# Shaping a nanobody against a DUF4124 domain

The target, a DUF4124 domain-containing protein from Comamonas, poses a problem of mixed chemistry. Its strands and loops set acidic and basic side chains beside proline, glycine and cysteine, and a binder must cover this surface while compensating the polar groups it takes out of water.

Target sequence: MSMNKALCIAAAVLAICHNASASNWESCDLKVQVRDRQSNRAELQTRVIEAKPQAQAECPQPGSALSFRPETEDYQSELPRRQWPSPGKTVNVRYRYLDGECKERGPCRIQHYSPVPR

Starting nanobody: QVQLQESGGGLVQPGGSLRLSCAASGFTFSNYWMSWVRQAPGEGREWVSVISATRGRTYYVDSVKGRFTIARDNVKNTLYLLMDSLKSDDTAVYYCAKLVLDGPRFTPDYWGQGTQVTVSS

Here is the predicted structure of the unmutated complex.
């Protein structure tokens, strides 16, 4: 049940819920295994072992390949290369994304991947 | 081995309707956002509609909103475009596209061969 929809009938109120198709950050708790072969590339190459969506998030499916640039837990900085998980290790990763529209170019997604402690 | 095969195009009068289909194979269809893209003679390719992998989220270019409906069947690995109230400006080759993220953008990485839609009196 959306609180925004609860206000839709109150048309005298600014109709706050009318266009509340507000993009919200979505989150997935991933478990990934770092692939044994890594080049000196800009991204960490992994395979998804588990994916648990929060709410209705679209998560990478288990078994799929997943490459990303790791970020700090607050996703404000890139994780320094020396702190990247080693090949073969299993790592918990918080995947966050925000879907939106990029003007006349259609849908777009901003996304972040952060290794996290258990 | 990704294969996308469009069908359902044809000649139709203005105001008419068509349903396009795209059979997908060689990849896990339900993992990917999908798109219809069109190309009119002498023009560049224009995105028409996009649908999310599993959440039923849909997007339309303004010129087709209210007239076109994108849908997918993840059991049958099939993408659809229901086209109503067709106009001559809709004349184009329509392509089914598999999307991947490239930075923040959903970008086609595979296309079908296309199906011709012609709207003419």
């Amino acid at each position: 049940m959306s609180m925004n929809k609860a206000l839709c009938i109150a048309a005298a109120v600014l109709a706050i819920c009318h266009n509340a198709s507000a993009s919200n950050w979505e989150s997935c708790d991933l478990k990934v295994q770092v692939r044994d072969r890594q080049s000196n590339r800009a991204e960490l190459q992994t395979r998804v072992i588990e994916a648990k969506p929060q709410a209705q998030a679209e998560c990478p499916q288990p078994g799929s390949a997943l490459s990303f640039r790791p970020e700090t837990e607050d996703y404000q900085s890139e994780l320094p290369r020396r702190q990247w998980p080693s090949p073969g290790k299993t790592v918990n990763v918080r995947y966050r994304y925000l879907d939106g529209e990029c003007k006349e170019r259609g849908p777009c997604r901003i996304q972040h991947y952060s290794p996290v402690p258990r | 081995q990704v294969q996308l095969q469009e069908s359902g195009g044809g000649l139709v009068q203005p105001g008419g309707s068509l349903r396009l289909s795209c059979a997908a194979s060689g990849f896990t269809f339900s993992n990917y956002w999908m798109s219809w893209v069109r190309q009119a003679p002498g023009e560049g390719r224009e995105w028409v509609s996009v649908i999310s992998a599993t959440r039923g989220r849909t997007y339309y270019v303004d010129s087709v909103k209210g007239r076109f409906t994108i849908a997918r069947d993840n059991v049958k690995n099939t993408l659809y475009l229901l086209m109503d109230s067709l106009k001559s400006d809709d004349t184009a080759v329509y392509y089914c596209a598999k999307l991947v993220l490239d930075g923040p953008r959903f970008t086609p990485d595979y296309w079908g061969q296309g199906t011709q839609v012609t709207v003419s009196s």

All the complexes here are computed models, so every outcome is a prediction rather than a measurement. Residues are numbered sequentially along each chain, not by an antibody scheme. Mutations are always in the binder, and each trial is made on, and compared with, the best design so far.

## Trial 1

What do S52N in CDR2 and F106L in CDR3 do together?

The modelled interface deteriorates, and both are dropped. N52 gains a hydrogen bond to target E58. However, F106 lay against target P107, C108 and R109, and the smaller leucine reaches only P107. Binder W33 and R55 also lose packing. These losses may outweigh the new bond, though neither mutation is isolated.

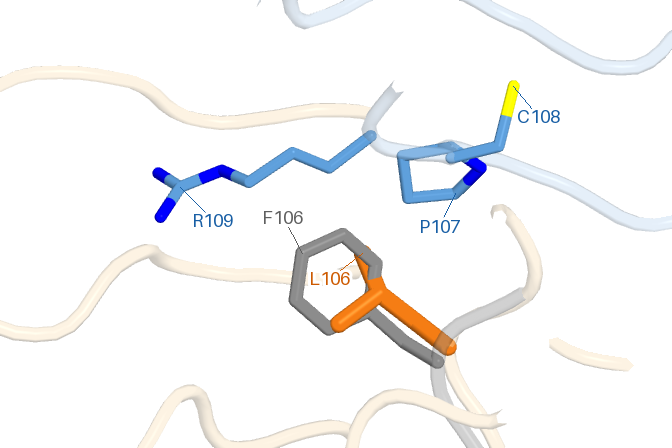
F106L beside target P107, C108 and R109, with the old side chain gray, the new one orange and the target's residues blue. Here and below, any dashes link polar atoms that lie close in one sampled model; the text counts only contacts that most of the models share.

## Trial 2

How does the design respond to the new charges of S52K and L101D?

It is far less likely to bind, by the model, and is discarded. S52 only grazed target E58, while L101 in CDR3 rested on target R109. The new charges look complementary to those neighbors, but the variant cannot be placed reliably, so no contacts explain the result.

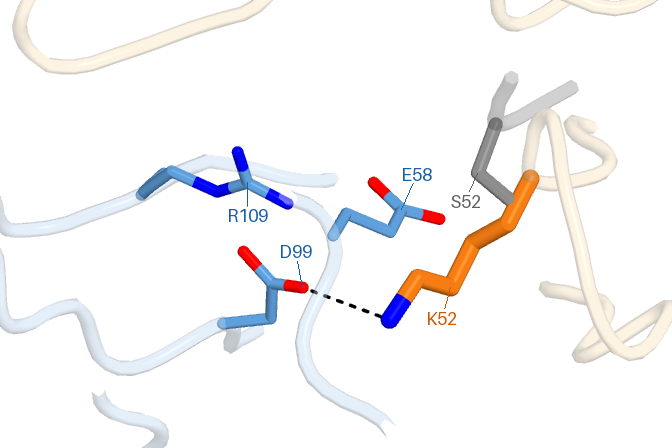
S52K with target E58, D99 and R109.

## Trial 3

What follows from W33I in CDR1?

The modelled interface deteriorates sharply, so W33 stays. Tryptophan hydrogen-bonded to target E58 and covered target D99 and P107; with isoleucine, no dependable binding position emerges. The site probably needs the indole's broad ring, its NH donor or both, and isoleucine supplies neither.

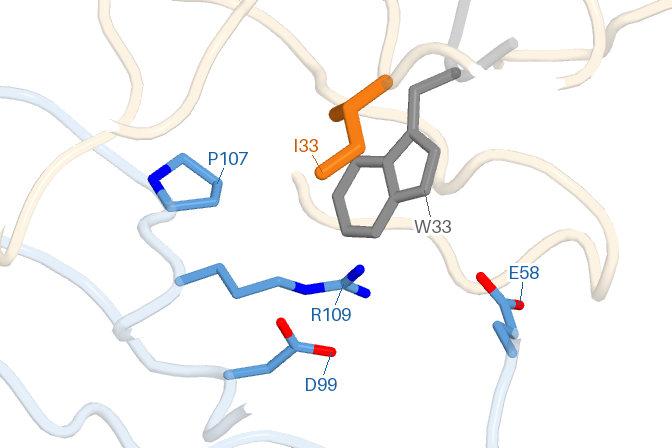
W33I with target E58, D99, P107 and R109.

## Trial 4

Does P104S in CDR3 make a difference?

The modelled interface improves, and P104S is carried forward. Serine keeps proline's backbone-to-backbone hydrogen bond with target R109, while binder A53 loses its backbone bond to target E58. The contacts do not explain the gain. Perhaps removing proline's ring lets the loop settle more easily along the target strand.

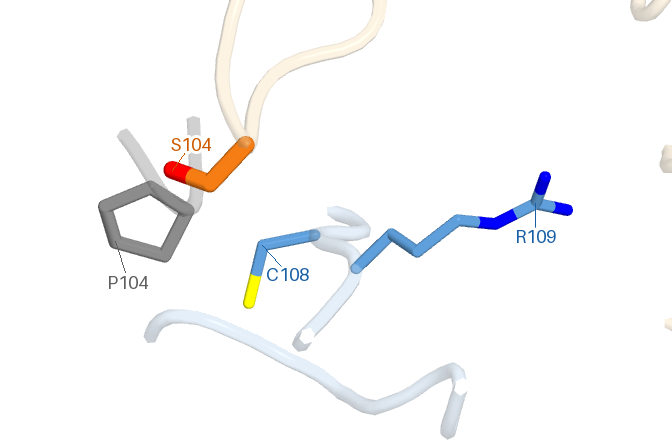
P104S beside target C108 and R109.

## Trial 5

What happens when Y59N puts a small amide in CDR2?

Binding becomes much less likely, by the model, and Y59 is retained. Its ring lay across target E101 and P107. Asparagine touches and hydrogen-bonds to E101 but leaves P107. The binder also shifts, and its framework residue W47 loses contacts with target E104 and R105. The ring therefore seems to help seat the nanobody.

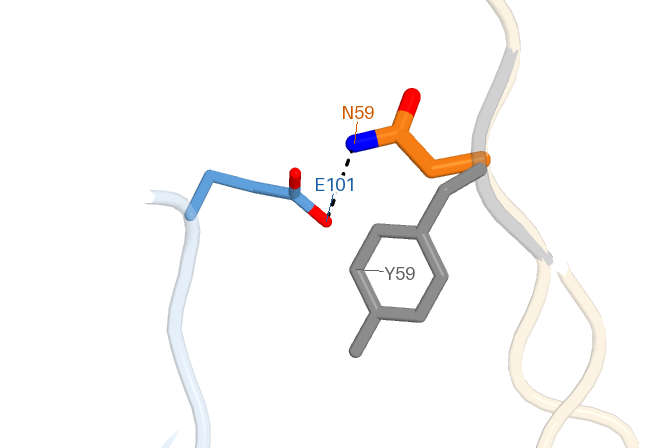
Y59N near target E101, with the old binder laid onto the new pose.

## Trial 6

How do the neighboring CDR2 mutations T54V and R55H fare?

The modelled interface holds about level, and neither is adopted. Valine loses threonine's side-chain hydrogen bond to target E58, keeps the backbone bond and packing, and adds contact with target Q56. Histidine trades arginine's salt bridge to target E26 for a hydrogen bond, and rests against E26 and Q56. Added packing may offset the polar losses.

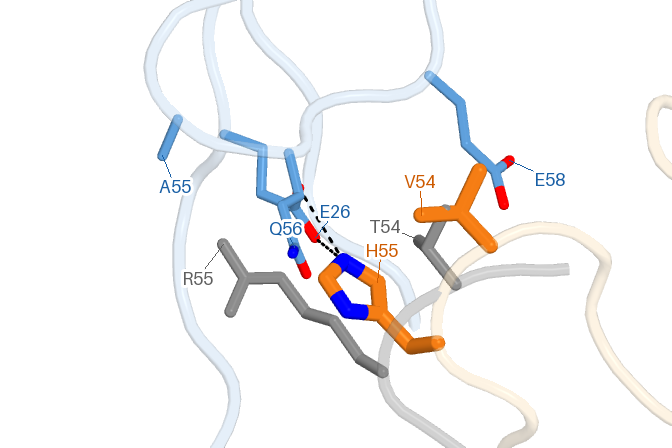
R55H and T54V with target E26, Q56 and E58.

## Trial 7

What is the combined effect of V50I and R57P in CDR2 with R105S and F106Y in CDR3?

By the model, this variant is far less likely to bind, and it is set aside. Binder V50 touched target P107, R57 touched target S23, R105 met the target's own R105, and F106 covered target P107 through R109. The new complex is too uncertain to interpret, so no single mutation can be blamed.

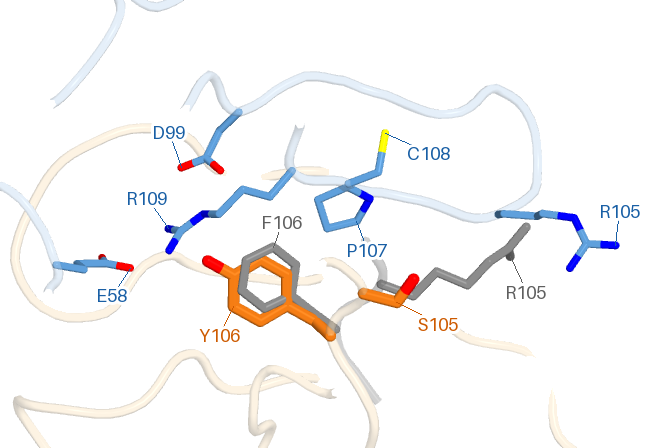
F106Y and R105S laid onto the earlier design's pose, near target R105, P107, C108 and R109.

## Trial 8

What comes of giving CDR3 another side chain through G103Q?

The modelled interface deteriorates, so glycine stays. Its backbone hydrogen-bonded to target Q111, whereas glutamine finds no lasting partner. Binder S52 and R55 gain hydrogen bonds, but W33 loses its packing against target D99. Glutamine may alter a loop shape that glycine adopts easily.

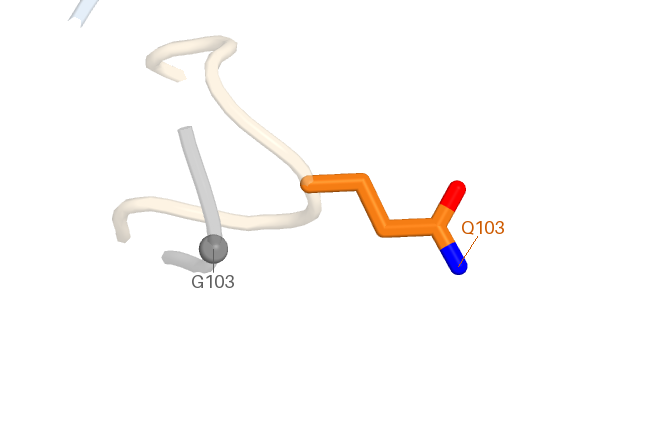
G103Q, with no target residue close enough to be drawn.

## Trial 9

How does F106L behave on its own?

The design becomes far less likely to bind, by the model, and F106 remains. Phenylalanine spanned target P107, C108 and R109, while the leucine variant has no trustworthy placement. This isolated mutation suggests that the strand calls for a broad ring, and that hydrophobicity alone is insufficient.

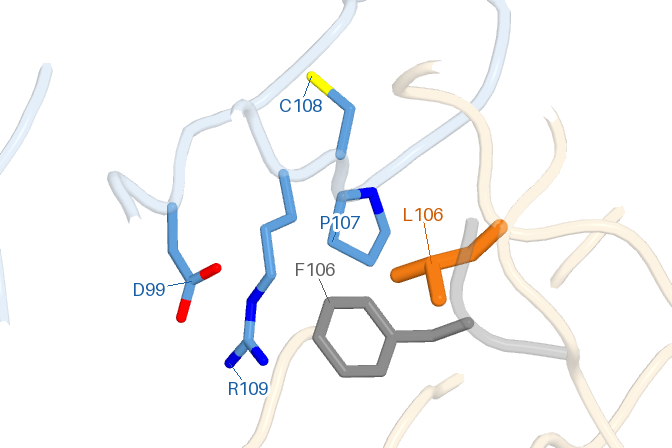
F106L with target D99, P107, C108 and R109.

## Trial 10

Where do V50N, R57F, G103M and F106I take the design?

The modelled interface deteriorates severely, and none is kept. The old residues contacted target P107, S23, Q111 and the P107 to R109 stretch, respectively. Their replacements cannot be located with confidence. Losing the ring at 106 fits trial 9, though the other mutations may contribute.

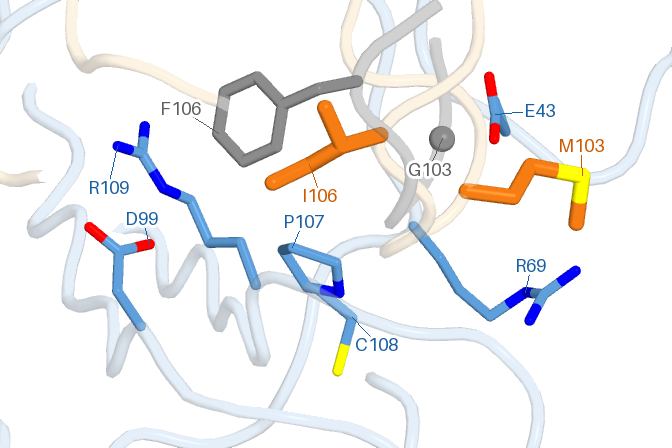
F106I and G103M with target residues including P107, C108 and R109.

## Trial 11

What results from A53R, R57K, R105F and F106W?

This variant is more likely to bind, by the model, and becomes the best design so far. Where alanine only brushed target E58, R53 adds a salt bridge, packing and a backbone hydrogen bond, and also bonds to the backbone of target C59. K57 exchanges contact with target S23 for salt bridges to target E26 and D99.

In CDR3, F105 removes a positive charge beside target R105 and lies against target C102, R105 and C108. W106 keeps target P107 and R109 but not C108. Elsewhere, binder S104 gains another bond to the target R109 backbone, W47 moves from target E104 and R105 onto P107, and W33 leaves P107. Better charge matching plausibly helps, but the credit cannot be divided.

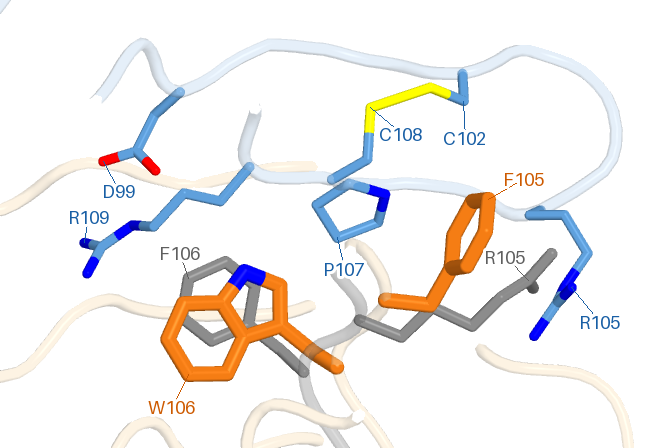
F106W and R105F with target C102, R105, P107, C108 and R109.

## Trial 12

How do R53E, Y59F, G103Y and S104D act together?

The modelled interface deteriorates greatly, and all are rejected. E53 puts a negative charge beside target E58, giving up arginine's salt bridge and hydrogen bonds. F59 still covers target E101 and P107, Y103 gains a backbone bond to target Q111, and D104 keeps the backbone pairing with target R109 but loses serine's additional bond. Repulsion at 53 is a likely, though unisolated, cause.

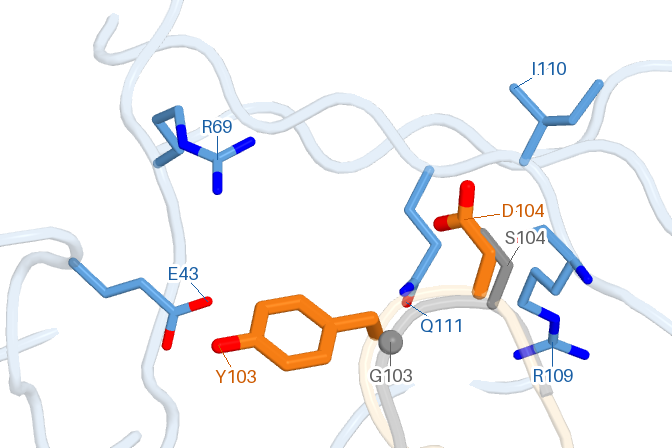
S104D and G103Y with target residues including R109, I110 and Q111.

## Trial 13

What does trimming CDR2 with R53G and Y59A do?

It makes binding far less likely, by the model, so both larger residues stay. G53 scarcely reaches target E58, and A59 hardly meets target E101 and P107. Binder R55 gains packing against E58, but K57 loses its salt bridge to target E26. The pair appears to strip away both charge pairing and surface coverage.

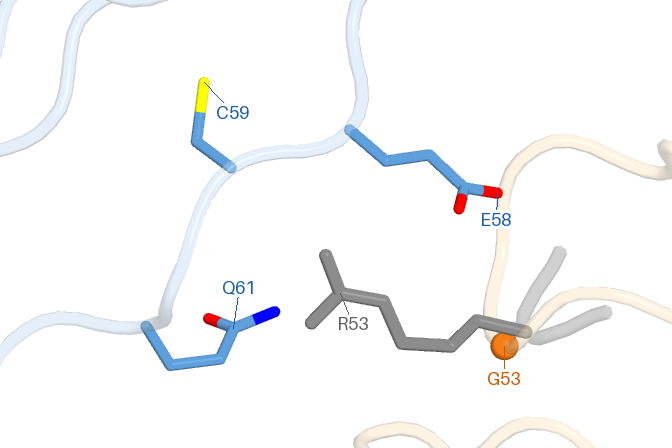
R53G with target E58, C59 and Q61.

## Trial 14

What about R53H paired with G103R?

The modelled interface deteriorates, and the pair is dropped. Histidine still lies against target E58 but lacks arginine's salt bridge and hydrogen bonds. R103 gains a backbone bond to target Q111 as binder L101 loses contact there. That bond apparently cannot make up for the losses.

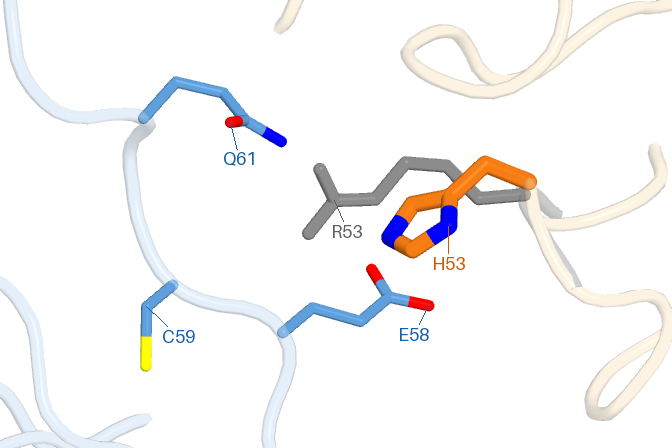
R53H with target E58, C59 and Q61.

## Trial 15

How does the nanobody fare with W33R, R53N, K57Y and Y59T?

It is much less likely to bind, by the model, and none carries forward. The original residues engaged target E26, E58, D99, E101 and P107, and the variant has no credible placement. Trials 3 and 5 make the loss of the rings at 33 and 59 a reasonable suspect.

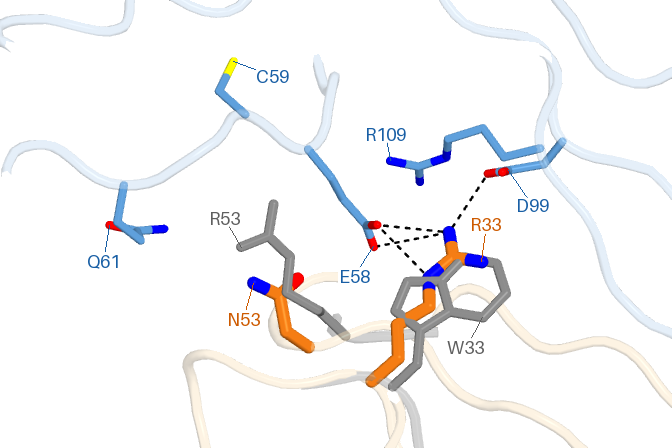
W33R and R53N with target E58, C59, Q61, D99 and R109.

## Trial 16

What changes with T54N and R55G in CDR2?

The modelled interface improves, and both are carried forward. By this stage, T54 has no consistent partner and R55 only skims target Q56. N54 forms a hydrogen bond to Q56, while G55 makes no regular contact. The new bond may help, as may glycine's flexibility, but the trial does not separate them.

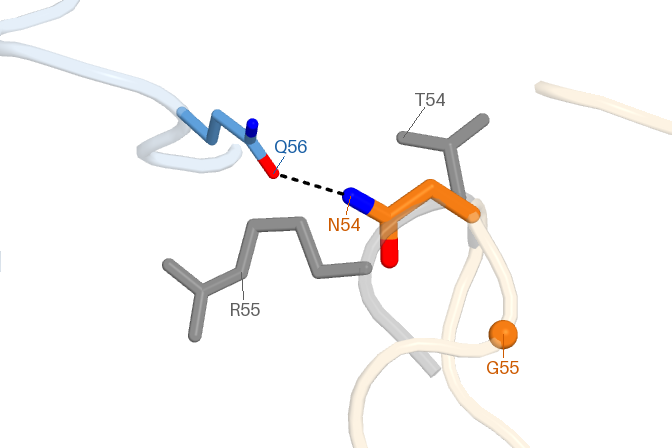
R55G and T54N near target Q56, with the old binder laid onto the new pose.

## Trial 17

What is the effect of N31Y in CDR1 together with R53H, S104W and F105D?

Binding is less likely, by the model, and the set is not kept. Y31 touches target Q61 as asparagine did. H53 hydrogen-bonds to target E58 but loses the salt bridge and the bond to target C59. W104 keeps the backbone pairing and rests on target R109 and I110, without serine's additional bond. D105 forms a salt bridge with target R105 but leaves target C102 and C108. The losses seem to outweigh the gains.

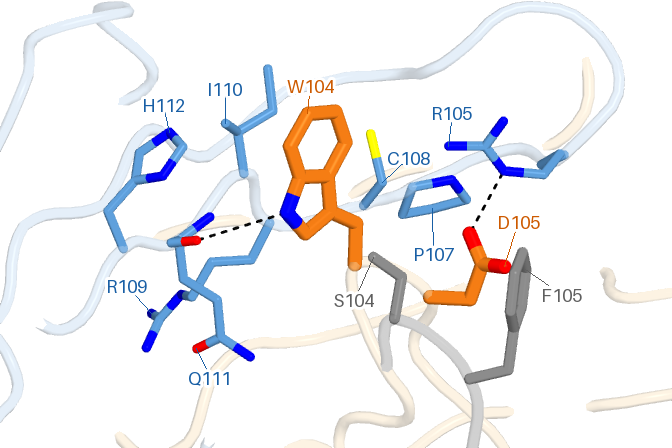
S104W and F105D with target residues including R105, C108, R109 and I110.

## What the target wants from a binder

The best design overall comes from trial 16 and carries A53R, T54N, R55G, R57K, P104S, R105F and F106W. By the model, it is far more likely to bind than the starting nanobody, and its interface is predicted with confidence.

Final sequence: QVQLQESGGGLVQPGGSLRLSCAASGFTFSNYWMSWVRQAPGEGREWVSVISRNGGKTYYVDSVKGRFTIARDNVKNTLYLLMDSLKSDDTAVYYCAKLVLDGSFWTPDYWGQGTQVTVSS

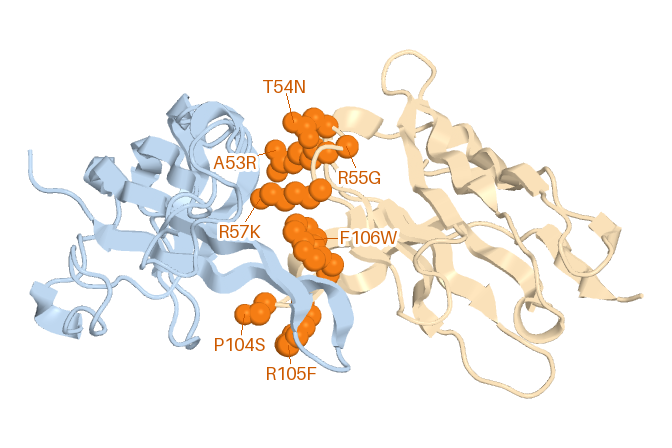
The whole final complex, with the target pale blue, the binder pale orange and the side chains that differ from the start as orange spheres.

The predictions favor aromatic rings at binder positions 33, 59 and 106, where single mutations give the clearest evidence. W33 meets target E58 and D99, Y59 covers target G100, E101 and P107, and W106 lies along target P107 and R109. They also favor serine over proline at 104, paired with the target R109 backbone, and keeping glycine at 103.

Evidence from combined mutations favors positive residues at 53 and 57, facing target E58, E26 and D99. It also supports phenylalanine at 105 against target C102 and C108, and asparagine at 54 reaching target Q56, with glycine beside it.

The predictions argue against replacing the key rings with smaller nonaromatic side chains and, less directly, against shortening R53 or reversing its charge. A new hydrogen bond or salt bridge appears to be a poor trade here when it costs a ring's packing.